The starting design was a 121-residue nanobody set against a winged helix-turn-helix domain-containing protein from Nocardioides, possibly a single domain of it. It lay across the target's C-terminal tail and neighbouring helices, using CDR2, CDR3 and part of its framework. Every structure and outcome described here was predicted by computation, not measured.

Target: MALTNGTRKRTPQTEFKPYIVALLQEVGGEQHVDDLFAELEARMEPILLPGDYETMPPQNEVRWRYNARWARKALVDDGLLMPPRRPGFWELTSEGRAIIVD

Starting design: QVQLVETGGGSVQAGDSLTLSCAASERTSSIYAMGWYRQVPGKEREPVAALFPESGITNYADSVEGRFTISRDNAKNTMYLRMSSLKPEDTAVYYCAARTGKTIPRYLVYWGQGTQVTVSS

Predicted starting complex, target first:
């Protein structure tokens, strides 16, 4: 039997995008990253994989958090989240507030 | 399985009002997002109005803000789109949508079959 590669498997970055948008819609359109990450982890727990919990050098951030930040950048490029403008806050655009994610 | 049943579409004159209804089926789930989209043949389906029960956020497309109102009757498990001051450019097939569930593999979004709204000059 092959050794487990579960500790290296990770959830694709794109899977984070709909959860981020939906969560922000449900809490009023903006949220501080600390509260956002706590809720995001809880919602995504069934699809997070062991590799998502590895730490990433040099800052030693947990991999799923790192990938969530990259998903945020993609959502800004998509016009669904605002570019950063308040330290630590993620914020929906008007377009991001209008869609029903699936 | 949730089914969405749309009613209220039809043909009206410019300046008239019309209310669309979207009722959820007997099998009820917690609804985390709901809204209306519309589609004109040859164009992409576009959001019209959305309502997010947890936050109370409502949002409207710029073209309908001030004229359309989305609402929900929690007791009847029904969503409404009240459309006033209708214009010919509001002519489209209108779809309701609702998102249930927070679970894997993803959110579950259900769509109605669509109802035609036609606004004549």
């Amino acid at each position: 039997m092959a050794l487990t590669n579960g500790t290296r498997k990770r959830t694709p970055q794109t899977e984070f995008k709909p959860y981020i948008v939906a969560l922000l819609q449900e809490v009023g359109g903006e949220q501080h990253v600390d509260d956002l990450f706590a809720e995001l982890e809880a919602r995504m727990e069934p699809i997070l994989l062991p590799g998502d919990y590895e730490t990433m050098p040099p800052q030693n951030e947990v991999r799923w958090r790192y990938n969530a930040r990259w998903a945020r950048k993609a959502l800004v490029d998509d016009g669904l989240l605002m570019p950063p403008r308040r330290p630590g806050f993620w914020e929906l655009t008007s377009e991001g507030r209008a869609i029903i994610v699936d | 399985q949730v089914q969405l049943v749309e009613t209220g579409g039809g043909s009206v004159q410019a300046g008239d009002s019309l209310t669309l209804s979207c009722a959820a089926s007997e099998r009820t789930s917690s609804i985390y997002a709901m809204g209306w989209y519309r589609q004109v043949p040859g164009k992409e389906r576009e959001p019209v109005a959305a309502l997010f029960p947890e936050s109370g956020i409502t949002n409207y497309a710029d073209s309908v803000e001030g004229r359309f109102t989305i609402s929900r009757d929690n007791a009847k498990n029904t969503m409404y789109l009240r459309m006033s001051s209708l214009k010919p450019e509001d002519t489209a097939v209108y779809y309701c949508a609702a998102r249930t569930g927070k679970t894997i593999p993803r959110y579950l979004v259900y769509w109605g079959q669509g109802t035609q709204v036609t606004v004549s000059s």

Residues are numbered sequentially along each chain, not by an antibody scheme. All changes were in the binder, and each variant was built on the running best, initially the starting design.

The first variant was Val109→Thr, in CDR3, where valine packed against target Ile100 and Asp102. Judged against the running best, it conferred diminished predicted binding. No reliable pose emerged. Threonine is about the same size but trades a methyl for a hydroxyl, which probably suited the nonpolar isoleucine less well.

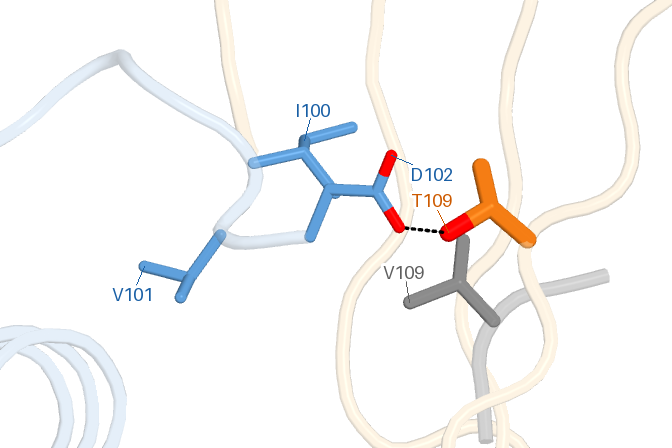
Val109→Thr near target Ile100, Val101 and Asp102, with the old side chain gray, the new one orange and target residues blue. Only one of the repeated predictions is pictured each time, with dashes for its possible hydrogen bonds; the text counts only contacts that most of the models share.

Phe52→Tyr added a hydroxyl to a CDR2 ring that rested on target Gln25. Relative to the running best, it weakened the predicted association. The binder's placement became uncertain, perhaps because the hydroxyl found neither room nor a hydrogen-bond partner.

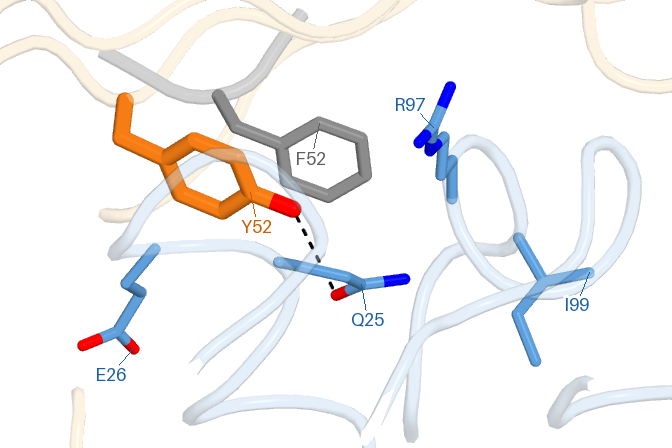
Phe52→Tyr near target Gln25, Glu26 and Arg97.

Arg99→Lys was examined next, at a CDR3 arginine that formed a salt bridge with target Glu26 and lay against target Val101. Predicted binding was diminished, and no pose could be trusted. Lysine keeps the charge, so arginine's reach or its flat, multiply hydrogen-bonding tip may have mattered.

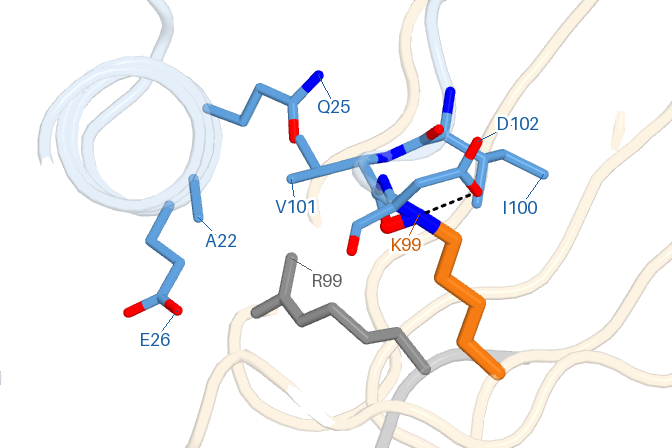
Arg99→Lys near target Glu26, Val101 and Asp102.

Arg99→Asp reversed the charge at the same position. In this variant the modelled interaction was weakened, again without a dependable pose. A short acidic side chain could not replace the salt bridge and might have repelled target Glu26.

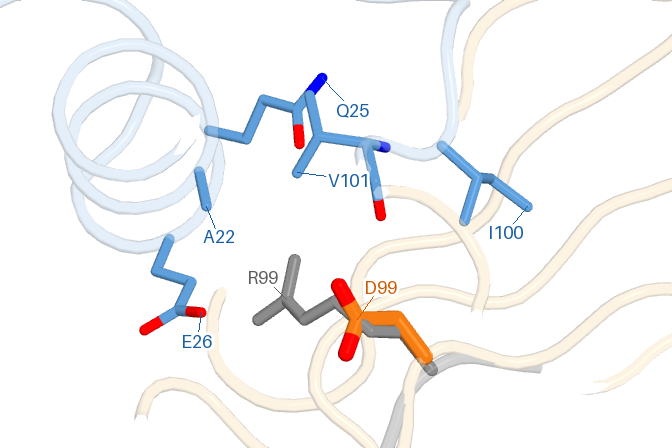
Arg99→Asp laid onto the earlier design's pose, near target Glu26 and Val101.

Ile104→Pro altered a CDR3 residue that only grazed target Tyr19. Judged against the running best, it conferred improved predicted binding and was carried forward. The proline packed on target Pro18, and its backbone hydrogen-bonded to target Tyr19. Binder Tyr32 and Tyr37 gained hydrogen bonds to target Glu26 and the Val101 backbone, respectively, while binder Arg99 lost its salt bridge and Tyr107 came away from target Tyr19 and Ala22. Proline restricts the backbone and may have held the loop in a better-fitting shape.

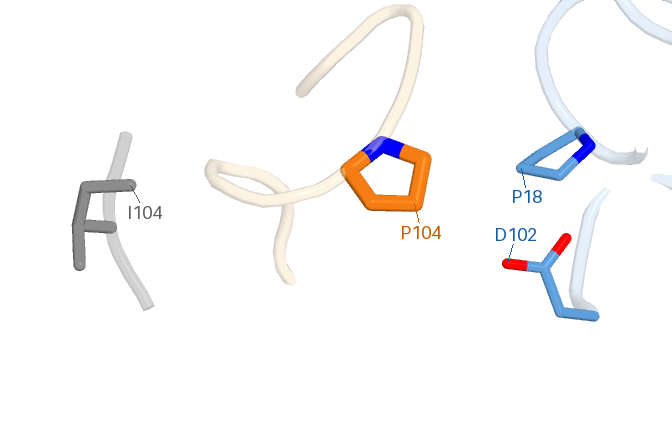
Ile104→Pro near target Pro18 and Asp102, with the old binder laid onto the new pose.

Tyr107→Trp enlarged a CDR3 ring that by then hydrogen-bonded to target Asp102. Relative to the running best, it greatly strengthened the predicted association, and it was kept alongside Pro104. The pose shifted, and tryptophan covered target Pro18, Tyr19, Ala22 and Val101. Binder Phe52 reached target Arg97 and binder Ser55 bonded to the target's Gln25 backbone, although the new Tyr32 and Tyr37 bonds were lost and binder Glu54 approached the like-charged target Glu26. The broader ring probably filled the largely nonpolar patch between helix and tail more completely.

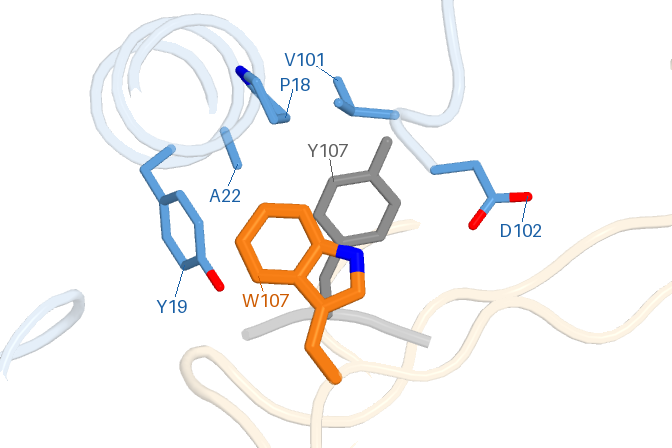
Tyr107→Trp near target Pro18, Tyr19, Ala22 and Val101, with the old binder laid onto the new pose.

Ile57→Asn placed a polar amide in CDR2, where isoleucine packed against target Gly28 and Arg97. Predicted binding was sharply diminished by it. Asparagine only brushed target Gln25 and Gly28, and nearby binder Ser55 lost its hold on target Gln25 and Glu26. Nonpolar bulk at this spot seemed to support the surrounding loop.

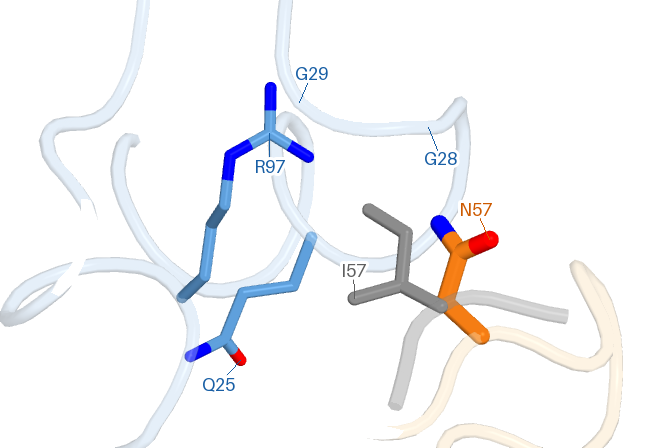
Ile57→Asn near target Gln25, Gly28 and Arg97.

Ile57→Val kept that side chain nonpolar but removed one carbon. In this variant the modelled interaction was much weakened. Valine still met target Gly28 but no longer packed on target Arg97. Both replacements lost that contact, suggesting that isoleucine's length mattered and hydrophobicity alone was insufficient.

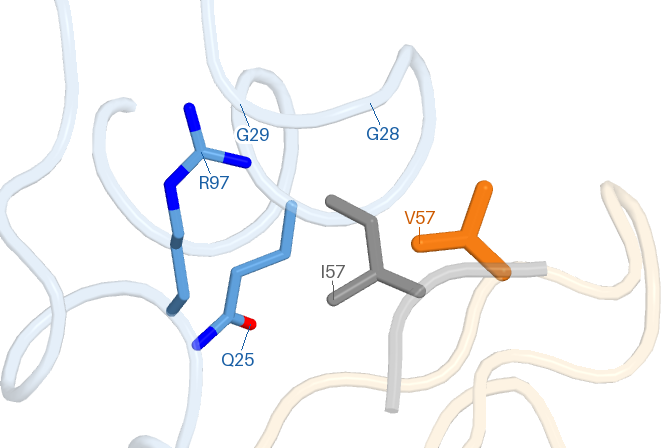
Ile57→Val near target Gln25, Gly28 and Arg97.

Trp107→Val replaced the ring spanning target Pro18, Tyr19, Ala22 and Val101. Judged against the running best, it conferred greatly diminished predicted binding. Valine made no consistent contact, the pose moved, and the Phe52 and Ser55 contacts that had arrived with tryptophan disappeared. Together with the tyrosine comparison, this pointed to a need for a large, flat surface.

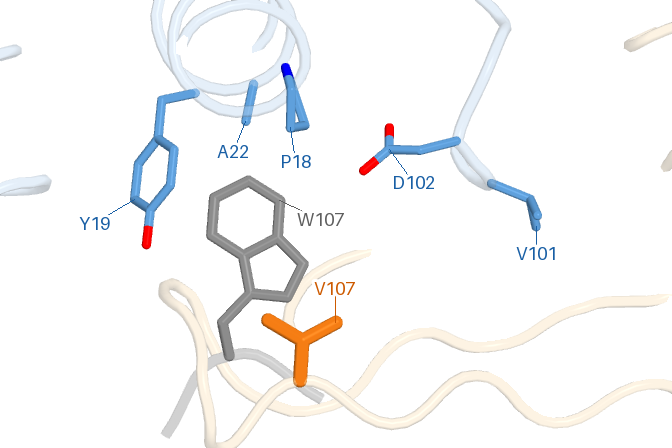
Trp107→Val near target Pro18, Tyr19, Ala22 and Val101.

Arg99→Val removed a charge that was once more paired with target Glu26, though also close to the positive target Arg43. Relative to the running best, it severely weakened the predicted association and left no credible pose. Any relief from repulsion apparently failed to make up for losing the long side chain and its salt bridge.

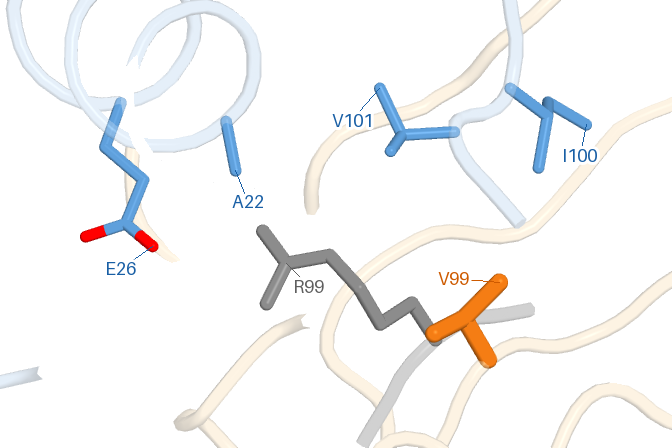
Arg99→Val near target Glu26, Ile100 and Val101.

Ala98→Met lengthened a CDR3 residue that made only marginal contact with target Ile100. Predicted binding was essentially unaffected, and the change was not kept. Methionine found no lasting contact with the target, so the added bulk probably lay outside the interface.

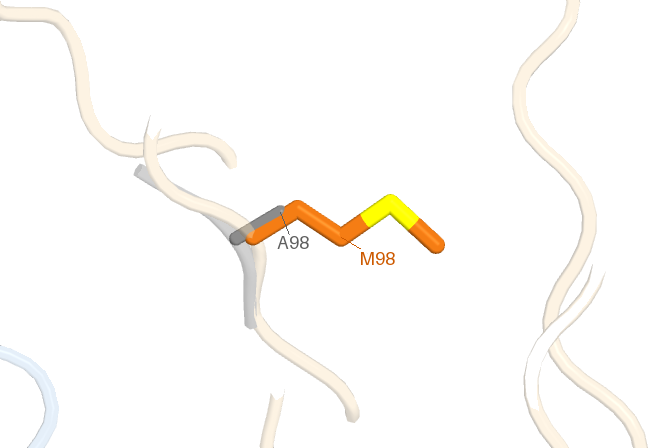
Ala98→Met, with no target residue close enough to be drawn.

Ala50→Pro changed a CDR2 residue in light contact with target Arg97, Ala98 and Ile100. In this variant the modelled interaction was greatly weakened, with no reliable placement. Such slight contacts did not explain the loss. Proline lacks a backbone NH and may have distorted the binder's strand here.

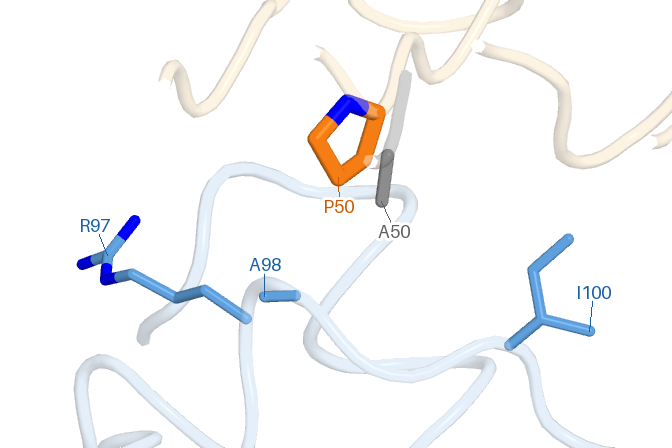
Ala50→Pro near target Arg97, Ala98 and Ile100.

Lys102→Glu reversed a CDR3 charge that lay against both target Glu26 and Arg43, forming a salt bridge with the former. Judged against the running best, it conferred far poorer predicted binding, and the pose became uncertain. Glutamate might in principle have paired with target Arg43, but turning the attraction to target Glu26 into repulsion evidently cost more.

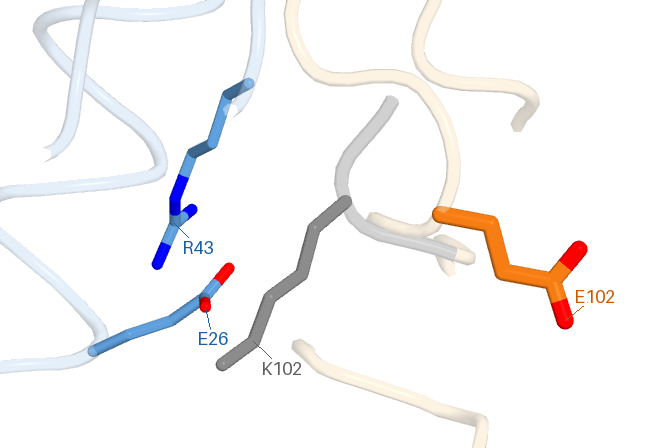
Lys102→Glu laid onto the earlier design's pose, near target Glu26 and Arg43.

Phe52→Pro removed the CDR2 ring that now rested on target Gln25 and Arg97. Relative to the running best, it markedly weakened the predicted association. No convincing pose remained. Proline could hardly cover the same surface, and it may also have strained the loop.

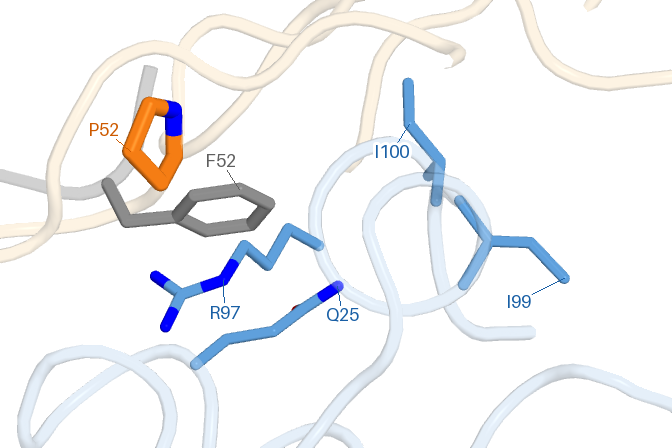
Phe52→Pro near target Gln25, Arg97 and Ile99.

Arg99→Lys was examined again, now with Pro104 and Trp107 present and the arginine bridging to target Glu26 near target Arg43. Predicted binding was strongly diminished, with no trustworthy pose. Lysine, aspartate and valine had all fallen short, which implied that the position depended on arginine's shape as well as its charge.

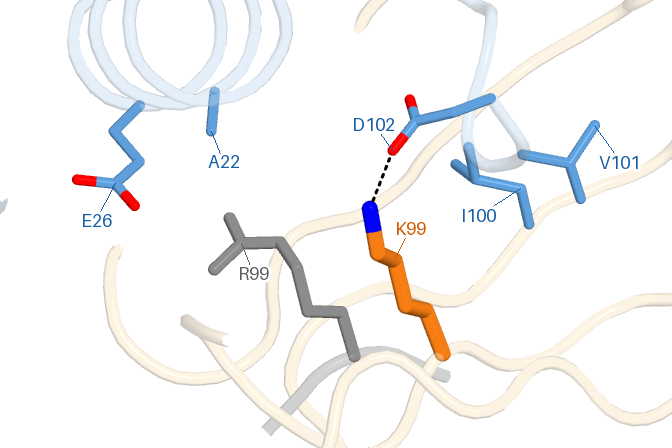
Arg99→Lys near target Ala22, Glu26 and Val101.

Asn59→Gly deleted a CDR2 side chain from a residue that hydrogen-bonded to target Ser94, including its backbone, and packed on target Arg97 and Ala98. In this variant the modelled interaction was strengthened, and it became the running best. Glycine only skimmed target Arg97 and Ala98, but binder Pro47, Ala50 and Ser55 gained packing on target Ile99, Ala98 and Val27, respectively. Removing the side chain may have let the surfaces settle together, outweighing the lost hydrogen bonds.

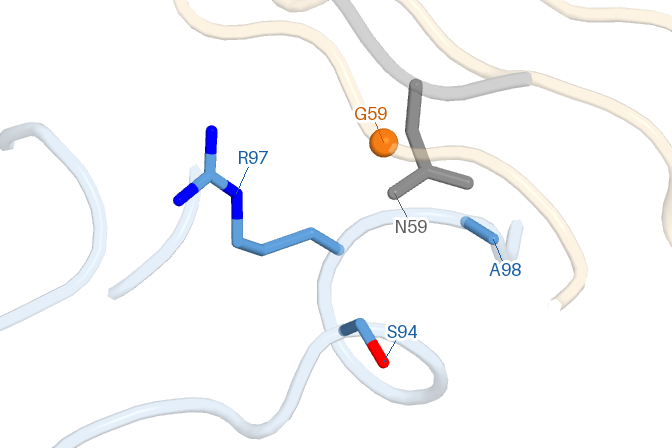
Asn59→Gly near target Ser94, Arg97 and Ala98.

Phe52→Gly stripped away the ring lying on target Gln25 and Arg97. Judged against the running best, it conferred much weaker predicted binding. Glycine had no persistent contact, binder Ser55 lost its bond to the target's Gln25 backbone, and binder Ala33 left target Ile100. New hydrogen bonds from binder Tyr32 and Asp62 did not compensate. The ring appeared to supply packing that its neighbours could not replace.

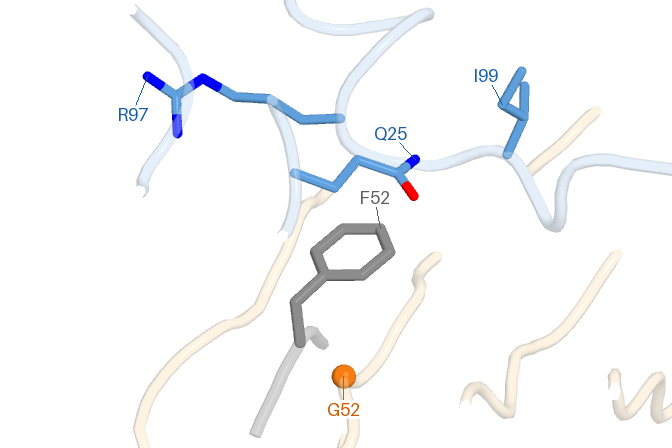
Phe52→Gly near target Gln25, Arg97 and Ile99.

The best design overall was Asn59→Gly/Ile104→Pro/Tyr107→Trp. Its predicted binding was far better than that of the starting design, and its interface was modelled with confidence.

Final design: QVQLVETGGGSVQAGDSLTLSCAASERTSSIYAMGWYRQVPGKEREPVAALFPESGITGYADSVEGRFTISRDNAKNTMYLRMSSLKPEDTAVYYCAARTGKTPPRWLVYWGQGTQVTVSS

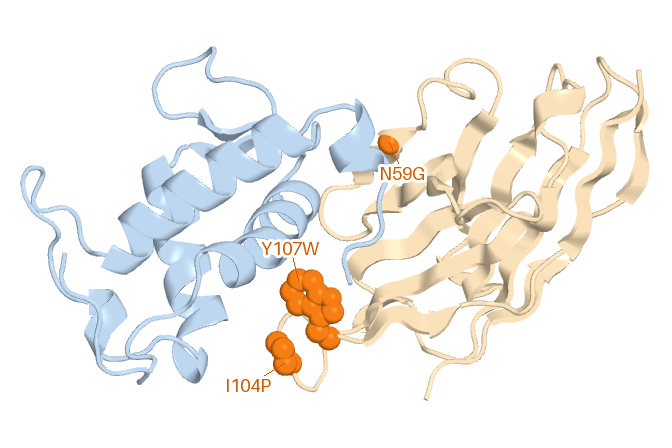
The final complex, with the target pale blue, the binder pale orange and the side chains that differ from the start as orange spheres.

For this target, the predictions favored a large aromatic residue over its Pro18, Tyr19, Ala22 and Val101, best supplied by binder Trp107, with binder Pro104 alongside. They favored positive charge facing target Glu26, from binder Arg99 and Lys102, despite the nearby target Arg43. Around target Gln25, Gly28 and Arg97, they favored the nonpolar packing of binder Phe52 and Ile57, with glycine leaving room at binder position 59. The target's Ile100 was held by binder Ala33, Val109 and framework Tyr37, which also hydrogen-bonded to its backbone, though of these only Val109 was varied.

The models argued against shrinking binder positions 52, 57 or 107, introducing acids opposite target Glu26, and placing proline at binder positions 50 or 52. Even conservative changes such as Val109→Thr, Phe52→Tyr and Arg99→Lys lowered predicted binding. Close fit seemed to matter more than preserving every hydrogen bond, since two of the three retained changes gave up such bonds at the altered residue.